Designing a minibinder against the Paludibacterium YfhG lipoprotein

The target is the YfhG lipoprotein from Paludibacterium.

Target sequence: MKLVRRLIGAGALSVLSGCALHGNNAPMVKMPELFCHNAEWALSGLRDSRVAFNSTKAVCAADRLKLAAQILAFSDNKSELAHARSLVDSVLNGTEVQRDVGLAGLATLLDRQLNERRRADERADKLGAQIRDQQARIDDLNAKIAALTALEQSMALKSVRKRSPGQ

Starting binder: SPKFTKKQEKKLEKAIKRLEKELKEAQKEGEQSYAMLLEFMIDALEDKDFPIFRKLYRQYGSANDLLKEILKVVKMLEA

Structure prediction before any mutation:
Amino acid sequence: MKLVRRLIGAGALSVLSGCALHGNNAPMVKMPELFCHNAEWALSGLRDSRVAFNSTKAVCAADRLKLAAQILAFSDNKSELAHARSLVDSVLNGTEVQRDVGLAGLATLLDRQLNERRRADERADKLGAQIRDQQARIDDLNAKIAALTALEQSMALKSVRKRSPGQ
Amino acid sequence: SPKFTKKQEKKLEKAIKRLEKELKEAQKEGEQSYAMLLEFMIDALEDKDFPIFRKLYRQYGSANDLLKEILKVVKMLEA
């Protein structure tokens, strides 16, 4: 009979025992579910050249990766790139990438791009410093040449005046 | 079950009011995901369910300076 088969599935009685715990307190496992977009949506942000919203309000991983991707694509500002670094780090340290291969892949790609951008910026800074140093050396040498030239002209002029006007 | 002094209750109430102000701004600006997060965080603080508040912060709020400040208040209340 149907009742005997349902007794074999005694899990229904166990569920009823769990329900008694609900009567006194809200379930402690009731983590709110937010609506969150996926990696495809985050990538769609590259069609818009504007950085659309304040990073402090970027809640889901997709929001954070969208903003980070926009910064990487459209900004050369060191402060904004540091912000993109922070956004990607927060996603990599979060739980959403553990459940979503697309978000994990995008976060990893952006992480690699941020590291490569940092290394390129460091190399550019080193070259800039070398250029400034070389220009300073050139300026110093030119100043010394100009001083020696003026001294040589002054000495030659004194020699000519001493011999010529006496006549 | 929190055993809070009047001073601690006022600190918690002040933190909730800061979040409510931010929620109003988020709603005005149409920031739906942020507003929803703030609603959940306010509910957690009103219920003194600090484990839920910390989980929401870690998962969604870690880039937010206001929420980081509120988390410091929560940690002081738990000590």

All structures and effects on binding here come from a structure prediction model, not from experiments.

The first variant, Gln59→Asn/Asn64→Asp, ranks worse than the starting binder, which remains the parent. In the parent, Gln59 on helix 3 hydrogen-bonds to target Thr95, and Asn64 in the following loop bonds to the backbone of target Thr56. Shortening one side chain and charging the other could upset either bond, but the model cannot place this variant reliably.

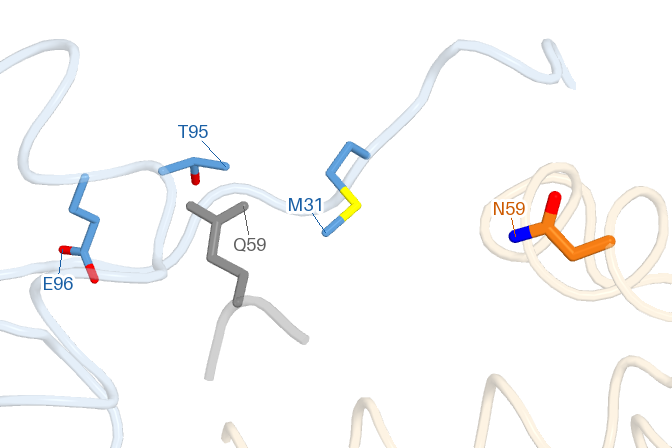
Gln59→Asn is overlaid on the parent's pose near target Met31, Thr95 and Glu96, with the old side chain gray, the new one orange and target residues blue. These views use one predicted model apiece and draw its polar contacts as dashes; a bond that most other predictions lack is treated as absent in the text.

Met36→Asn/Gln59→Lys is expected to reduce affinity. The parent's Met36, on helix 2, rests against target Leu34, a hydrophobic contact that asparagine would probably make poorly. Lysine may also lose the bond to target Thr95. With no dependable pose, the two effects cannot be separated.

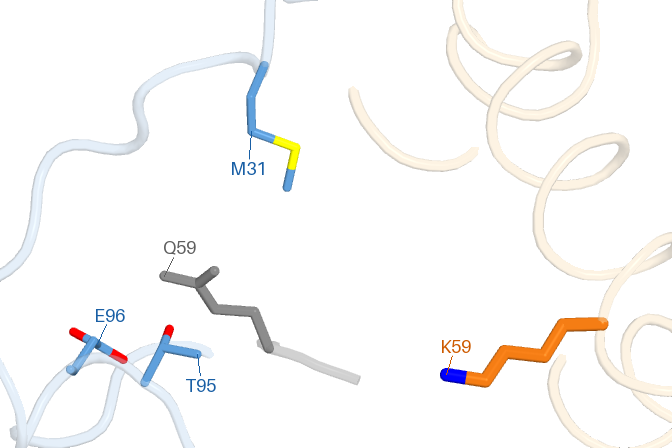
Gln59→Lys is overlaid on the parent's pose beside target Met31, Thr95 and Glu96.

Glu31→Gly is predicted to be tolerated, ranking about level with the parent, and is not kept. This loop glutamate lies against target Lys57, so that contact seems to add little at this stage, although the variant's placement is uncertain.

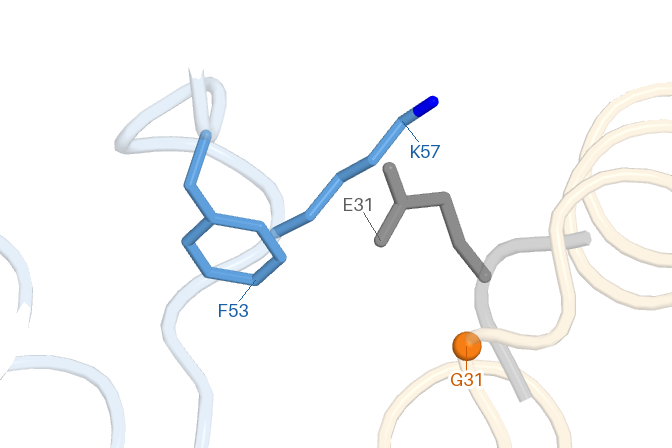
Glu31→Gly is shown with target Phe53 and Lys57.

Tyr60→Trp/Ala63→Ser leaves predicted affinity about unchanged, and the parent stays. Binder Tyr60 on helix 3 contacts target Leu34 and Val59, while Ala63 in the loop only grazes target Ser55, Thr56, Arg64 and Leu87. Keeping one residue aromatic and the other small may change little, but there is no reliable pose to confirm it.

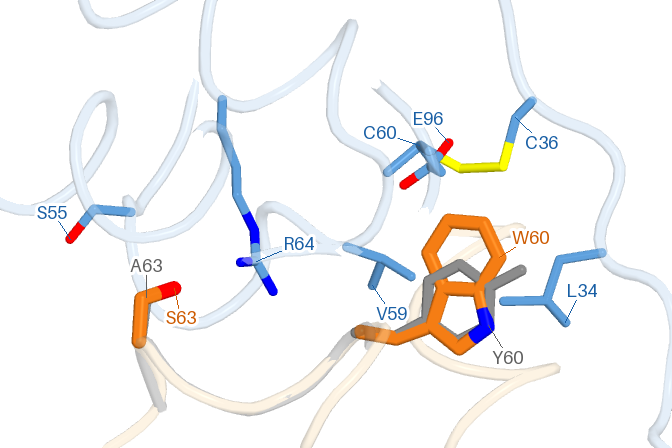
Tyr60→Trp/Ala63→Ser is overlaid on the parent's pose among target residues including Leu34, Ser55, Val59 and Arg64.

Ala63→Ile is expected to enhance affinity greatly and becomes the parent. Where alanine hardly reaches the target, isoleucine settles against its Thr56, Ala58, Arg64 and Leu87. The likely reason for the gain is that a larger nonpolar side chain fills an underused pocket. Elsewhere, binder Phe40 picks up target Leu13, and binder Leu56 leaves target Pro32.

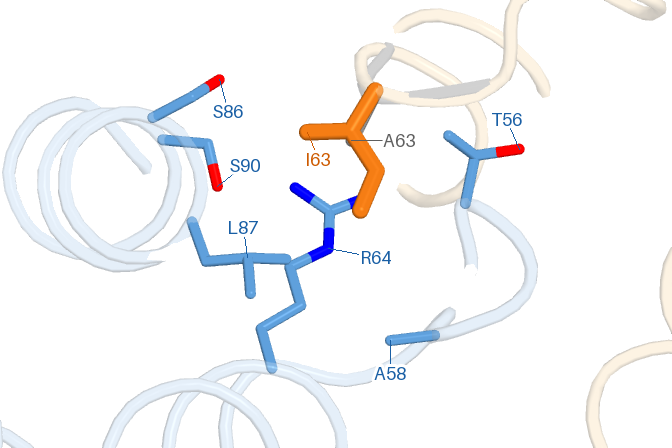
Ala63→Ile is shown near target Thr56, Ala58, Arg64 and Leu87, with the old binder overlaid on the new pose.

Gln59→Lys, now alone, ranks far worse than this new parent. Here the glutamine only brushes target Met31 and Arg64, so its contacts do not explain so large a drop. A positive charge near the target arginine may be unfavorable, but the model finds no convincing pose.

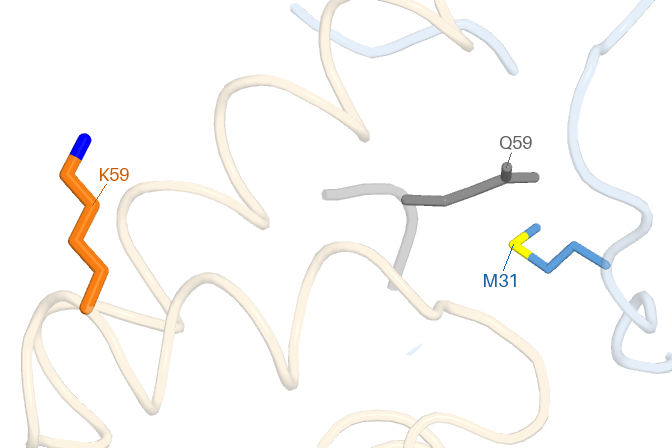
Gln59→Lys is overlaid on the parent's pose next to target Met31.

With Met36→Glu/Asp43→Lys, both on helix 2, predicted affinity is much lower. Glu36 trades methionine's contact with target Leu34 for a hydrogen bond to the backbone of target Phe35. Asp43 lies against target Arg6, whereas Lys43 finds no lasting partner, possibly through charge repulsion. The binder also shifts: its Phe40 loses target Leu13 and Leu34, and its Tyr60 backbone loses a bond to target Arg64. This variant alone cannot show which mutation is responsible.

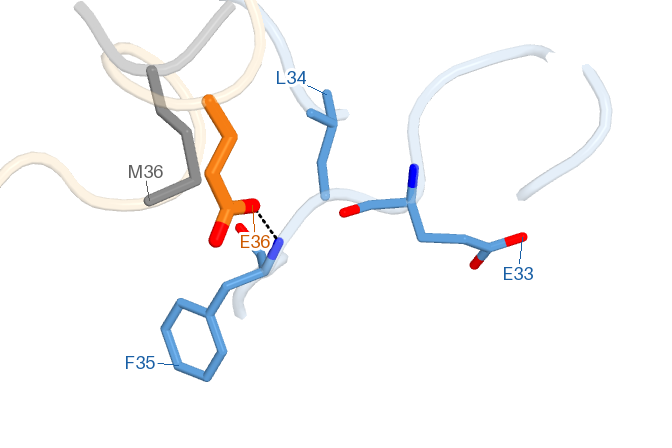
Met36→Glu is shown with target Glu33, Leu34 and Phe35.

Glu46→Tyr/Tyr60→Val is predicted to be severely damaging. The parent's Tyr60 touches target Leu34 and Val59 and hydrogen-bonds to that leucine's backbone. Valine has neither the reach nor the hydroxyl to do the same. However, Glu46 on helix 2 contacts target Lys2 and is replaced too, and the variant has no trustworthy pose, so either change could matter.

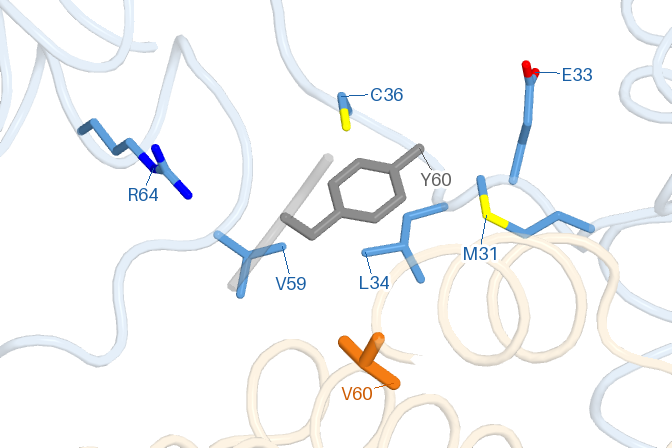
Tyr60→Val is overlaid on the parent's pose near target Met31, Leu34, Val59 and Arg64.

Ile63→Phe has higher predicted affinity and is carried forward. The ring keeps isoleucine's contacts with target Arg64 and Leu87, gives up Thr56 and Ala58, and reaches Ser55, His83, Ser86 and Ser90. A broad aromatic face apparently suits the target helix lining this pocket. Binder Met36, Gln59 and Asn64 also gain contacts with target Phe35, Met31 and Thr56, respectively, while binder Phe40 loses target Leu13.

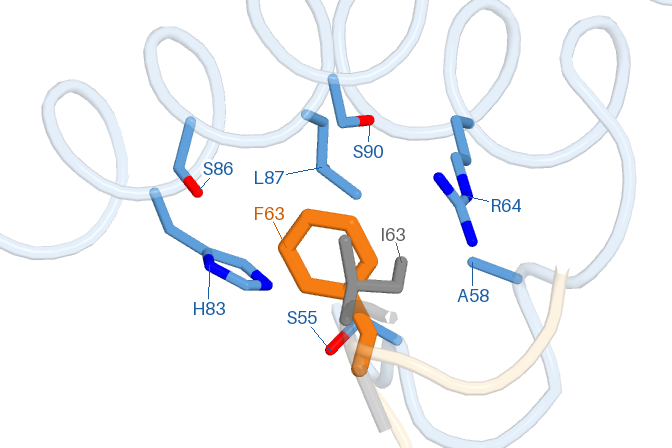
Ile63→Phe is shown among target Ser55, Arg64, His83, Ser86, Leu87 and Ser90.

Met36→Glu/Ser62→Asn is more likely to bind, by the model, and becomes the parent. Glu36 loses target Leu34 but stays against target Phe35 and hydrogen-bonds to its backbone. In the binder loop, Asn62 bonds to target Arg64, which the shorter serine scarcely reaches. Binder Gln32 also meets target Phe35. Either new bond could account for the gain. Since Glu36 is acceptable here, its earlier poor showing may reflect the accompanying Lys43 or the different parent.

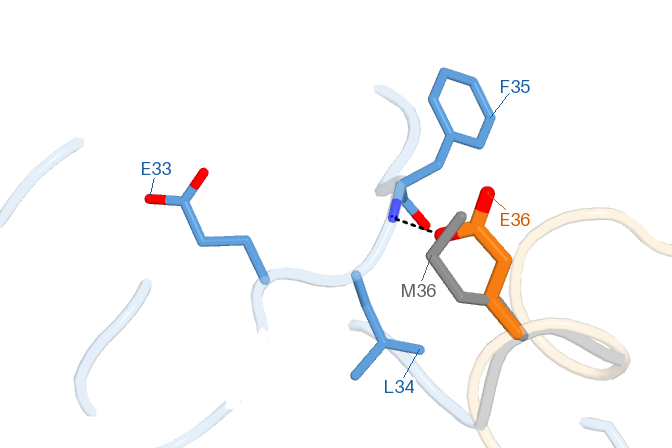
Met36→Glu is shown beside target Glu33, Leu34 and Phe35.

Tyr34→Leu is expected to reduce affinity sharply. The tyrosine on binder helix 2 lies against target Lys57 and Val59, and with leucine the model no longer settles on a pose. Hydrophobicity alone seems insufficient, perhaps because a long, flat side chain covers those two residues better.

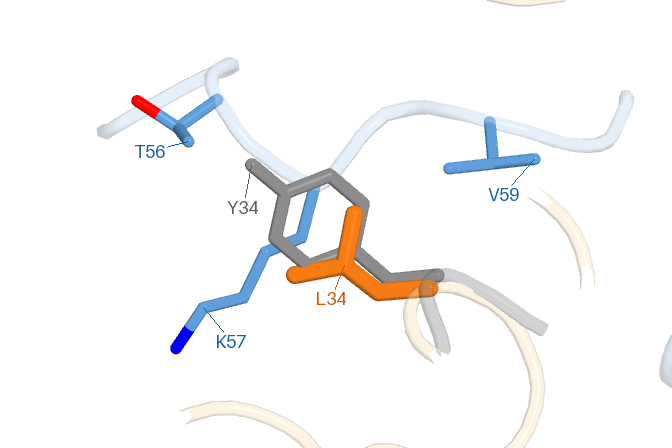
Tyr34→Leu is overlaid on the parent's pose with target Thr56, Lys57 and Val59.

Asn64→Ser ranks far worse. Asparagine touches target Thr56 and bonds to its backbone, while serine holds no consistent contact. Binder Phe63 moves from target Arg64 and His83 toward Lys57, Ala58 and Val59, and binder Glu29 loses its salt bridge to target Lys57. This suggests that Asn64 anchors the loop and helps position the neighboring ring.

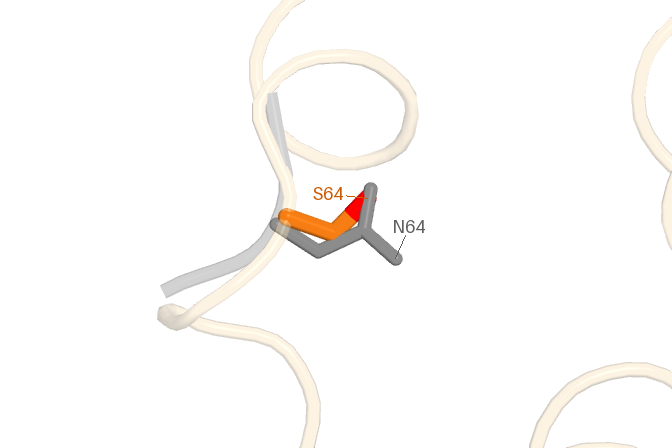
Asn64→Ser is shown with the old binder overlaid on the new pose and no target residue near enough to draw.

Leu37→Asp/Phe40→Tyr is much less likely to bind, by the model, and cannot be placed with confidence. On the parent's helix 2, Leu37 contacts target Leu34 and Val59, and Phe40 covers target Pro32, Glu33 and Leu34. Burying aspartate against nonpolar residues is a plausible cost, though the added hydroxyl at position 40 may contribute.

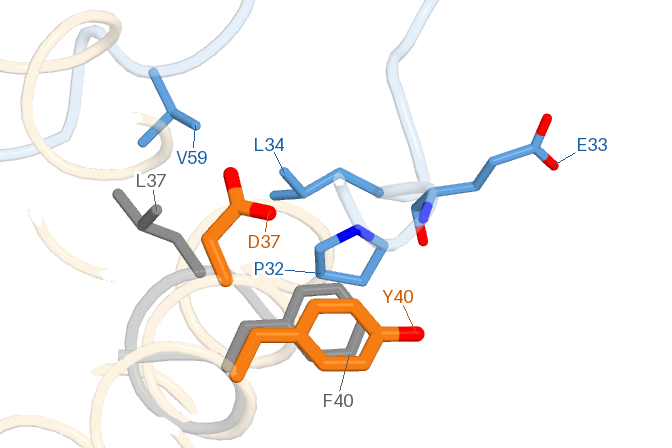
Leu37→Asp/Phe40→Tyr is overlaid on the parent's pose by target Pro32, Glu33, Leu34 and Val59.

For Tyr34→Phe/Leu37→Tyr, predicted affinity is lower. Binder Phe34 keeps target Lys57 but loses Val59, while Tyr37 retains leucine's partners, target Leu34 and Val59. The backbone of binder Gln59 also loses a bond to target Arg64. The missing hydroxyl at 34 or the added bulk at 37 may disturb the fit.

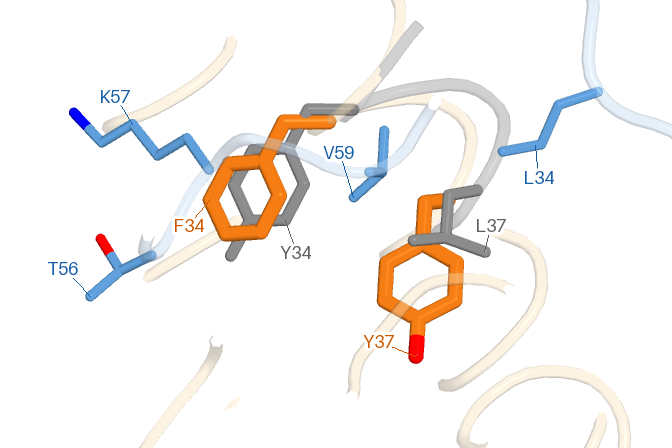
Tyr34→Phe/Leu37→Tyr is shown with target Leu34, Thr56, Lys57 and Val59.

Glu22→His/Ser33→Leu is predicted to be damaging. Glu22 on helix 1 only skims target Thr56, and histidine makes no persistent contact. Ser33 on helix 2 touches target Val59 and bonds to the backbone of target Phe35, whereas leucine meets target Cys60 instead. Binder Gln32 and Glu36 also lose hold of Phe35, although binder Tyr60 gains a bond to the target's Leu34 backbone. The loosening around Phe35 seems the likelier cause, but neither mutation is tested alone.

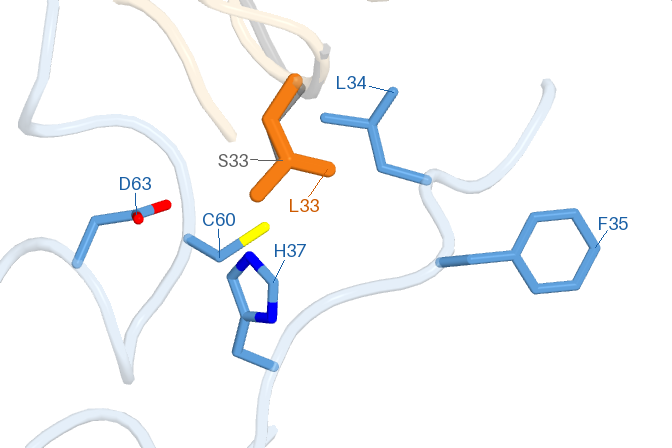
Ser33→Leu is shown near target Leu34, Phe35 and Cys60, with the old binder overlaid on the new pose.

The best design overall carries Met36→Glu/Ser62→Asn/Ala63→Phe. It ranks far better than the start, and its interface is predicted with confidence.

Final binder: SPKFTKKQEKKLEKAIKRLEKELKEAQKEGEQSYAELLEFMIDALEDKDFPIFRKLYRQYGNFNDLLKEILKVVKMLEA

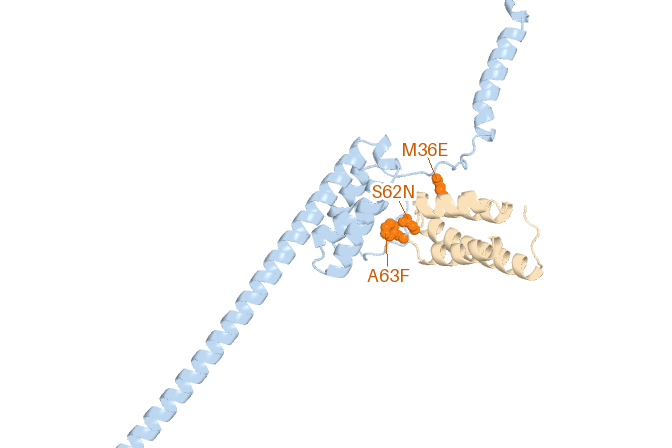
The whole final complex has the target in pale blue and the binder in pale orange, with side chains that differ from the start as orange spheres.

For this target, the predictions favor a large hydrophobic residue at binder position 63, with phenylalanine the best tried, facing target Arg64, His83 and Leu87. Beside it they favor Asn64, bonded to the target's Thr56 backbone. Binder Tyr34, Leu37, Phe40 and Tyr60 supply aromatic and aliphatic cover for the patch around target Leu34 and Val59, though only Tyr34 is tested alone. Polar partners appear to suit the edges: Ser33 and Glu36 for the target's Phe35 backbone, and Asn62 for its Arg64, with Glu36 and Asn62 supported only as a pair.

The predictions argue most directly against lysine at binder position 59, leucine at 34 and serine at 64. Paired mutations also suggest avoiding aspartate at 37, a small side chain at 60, a charge reversal at 43 and a bulky nonpolar residue at 33.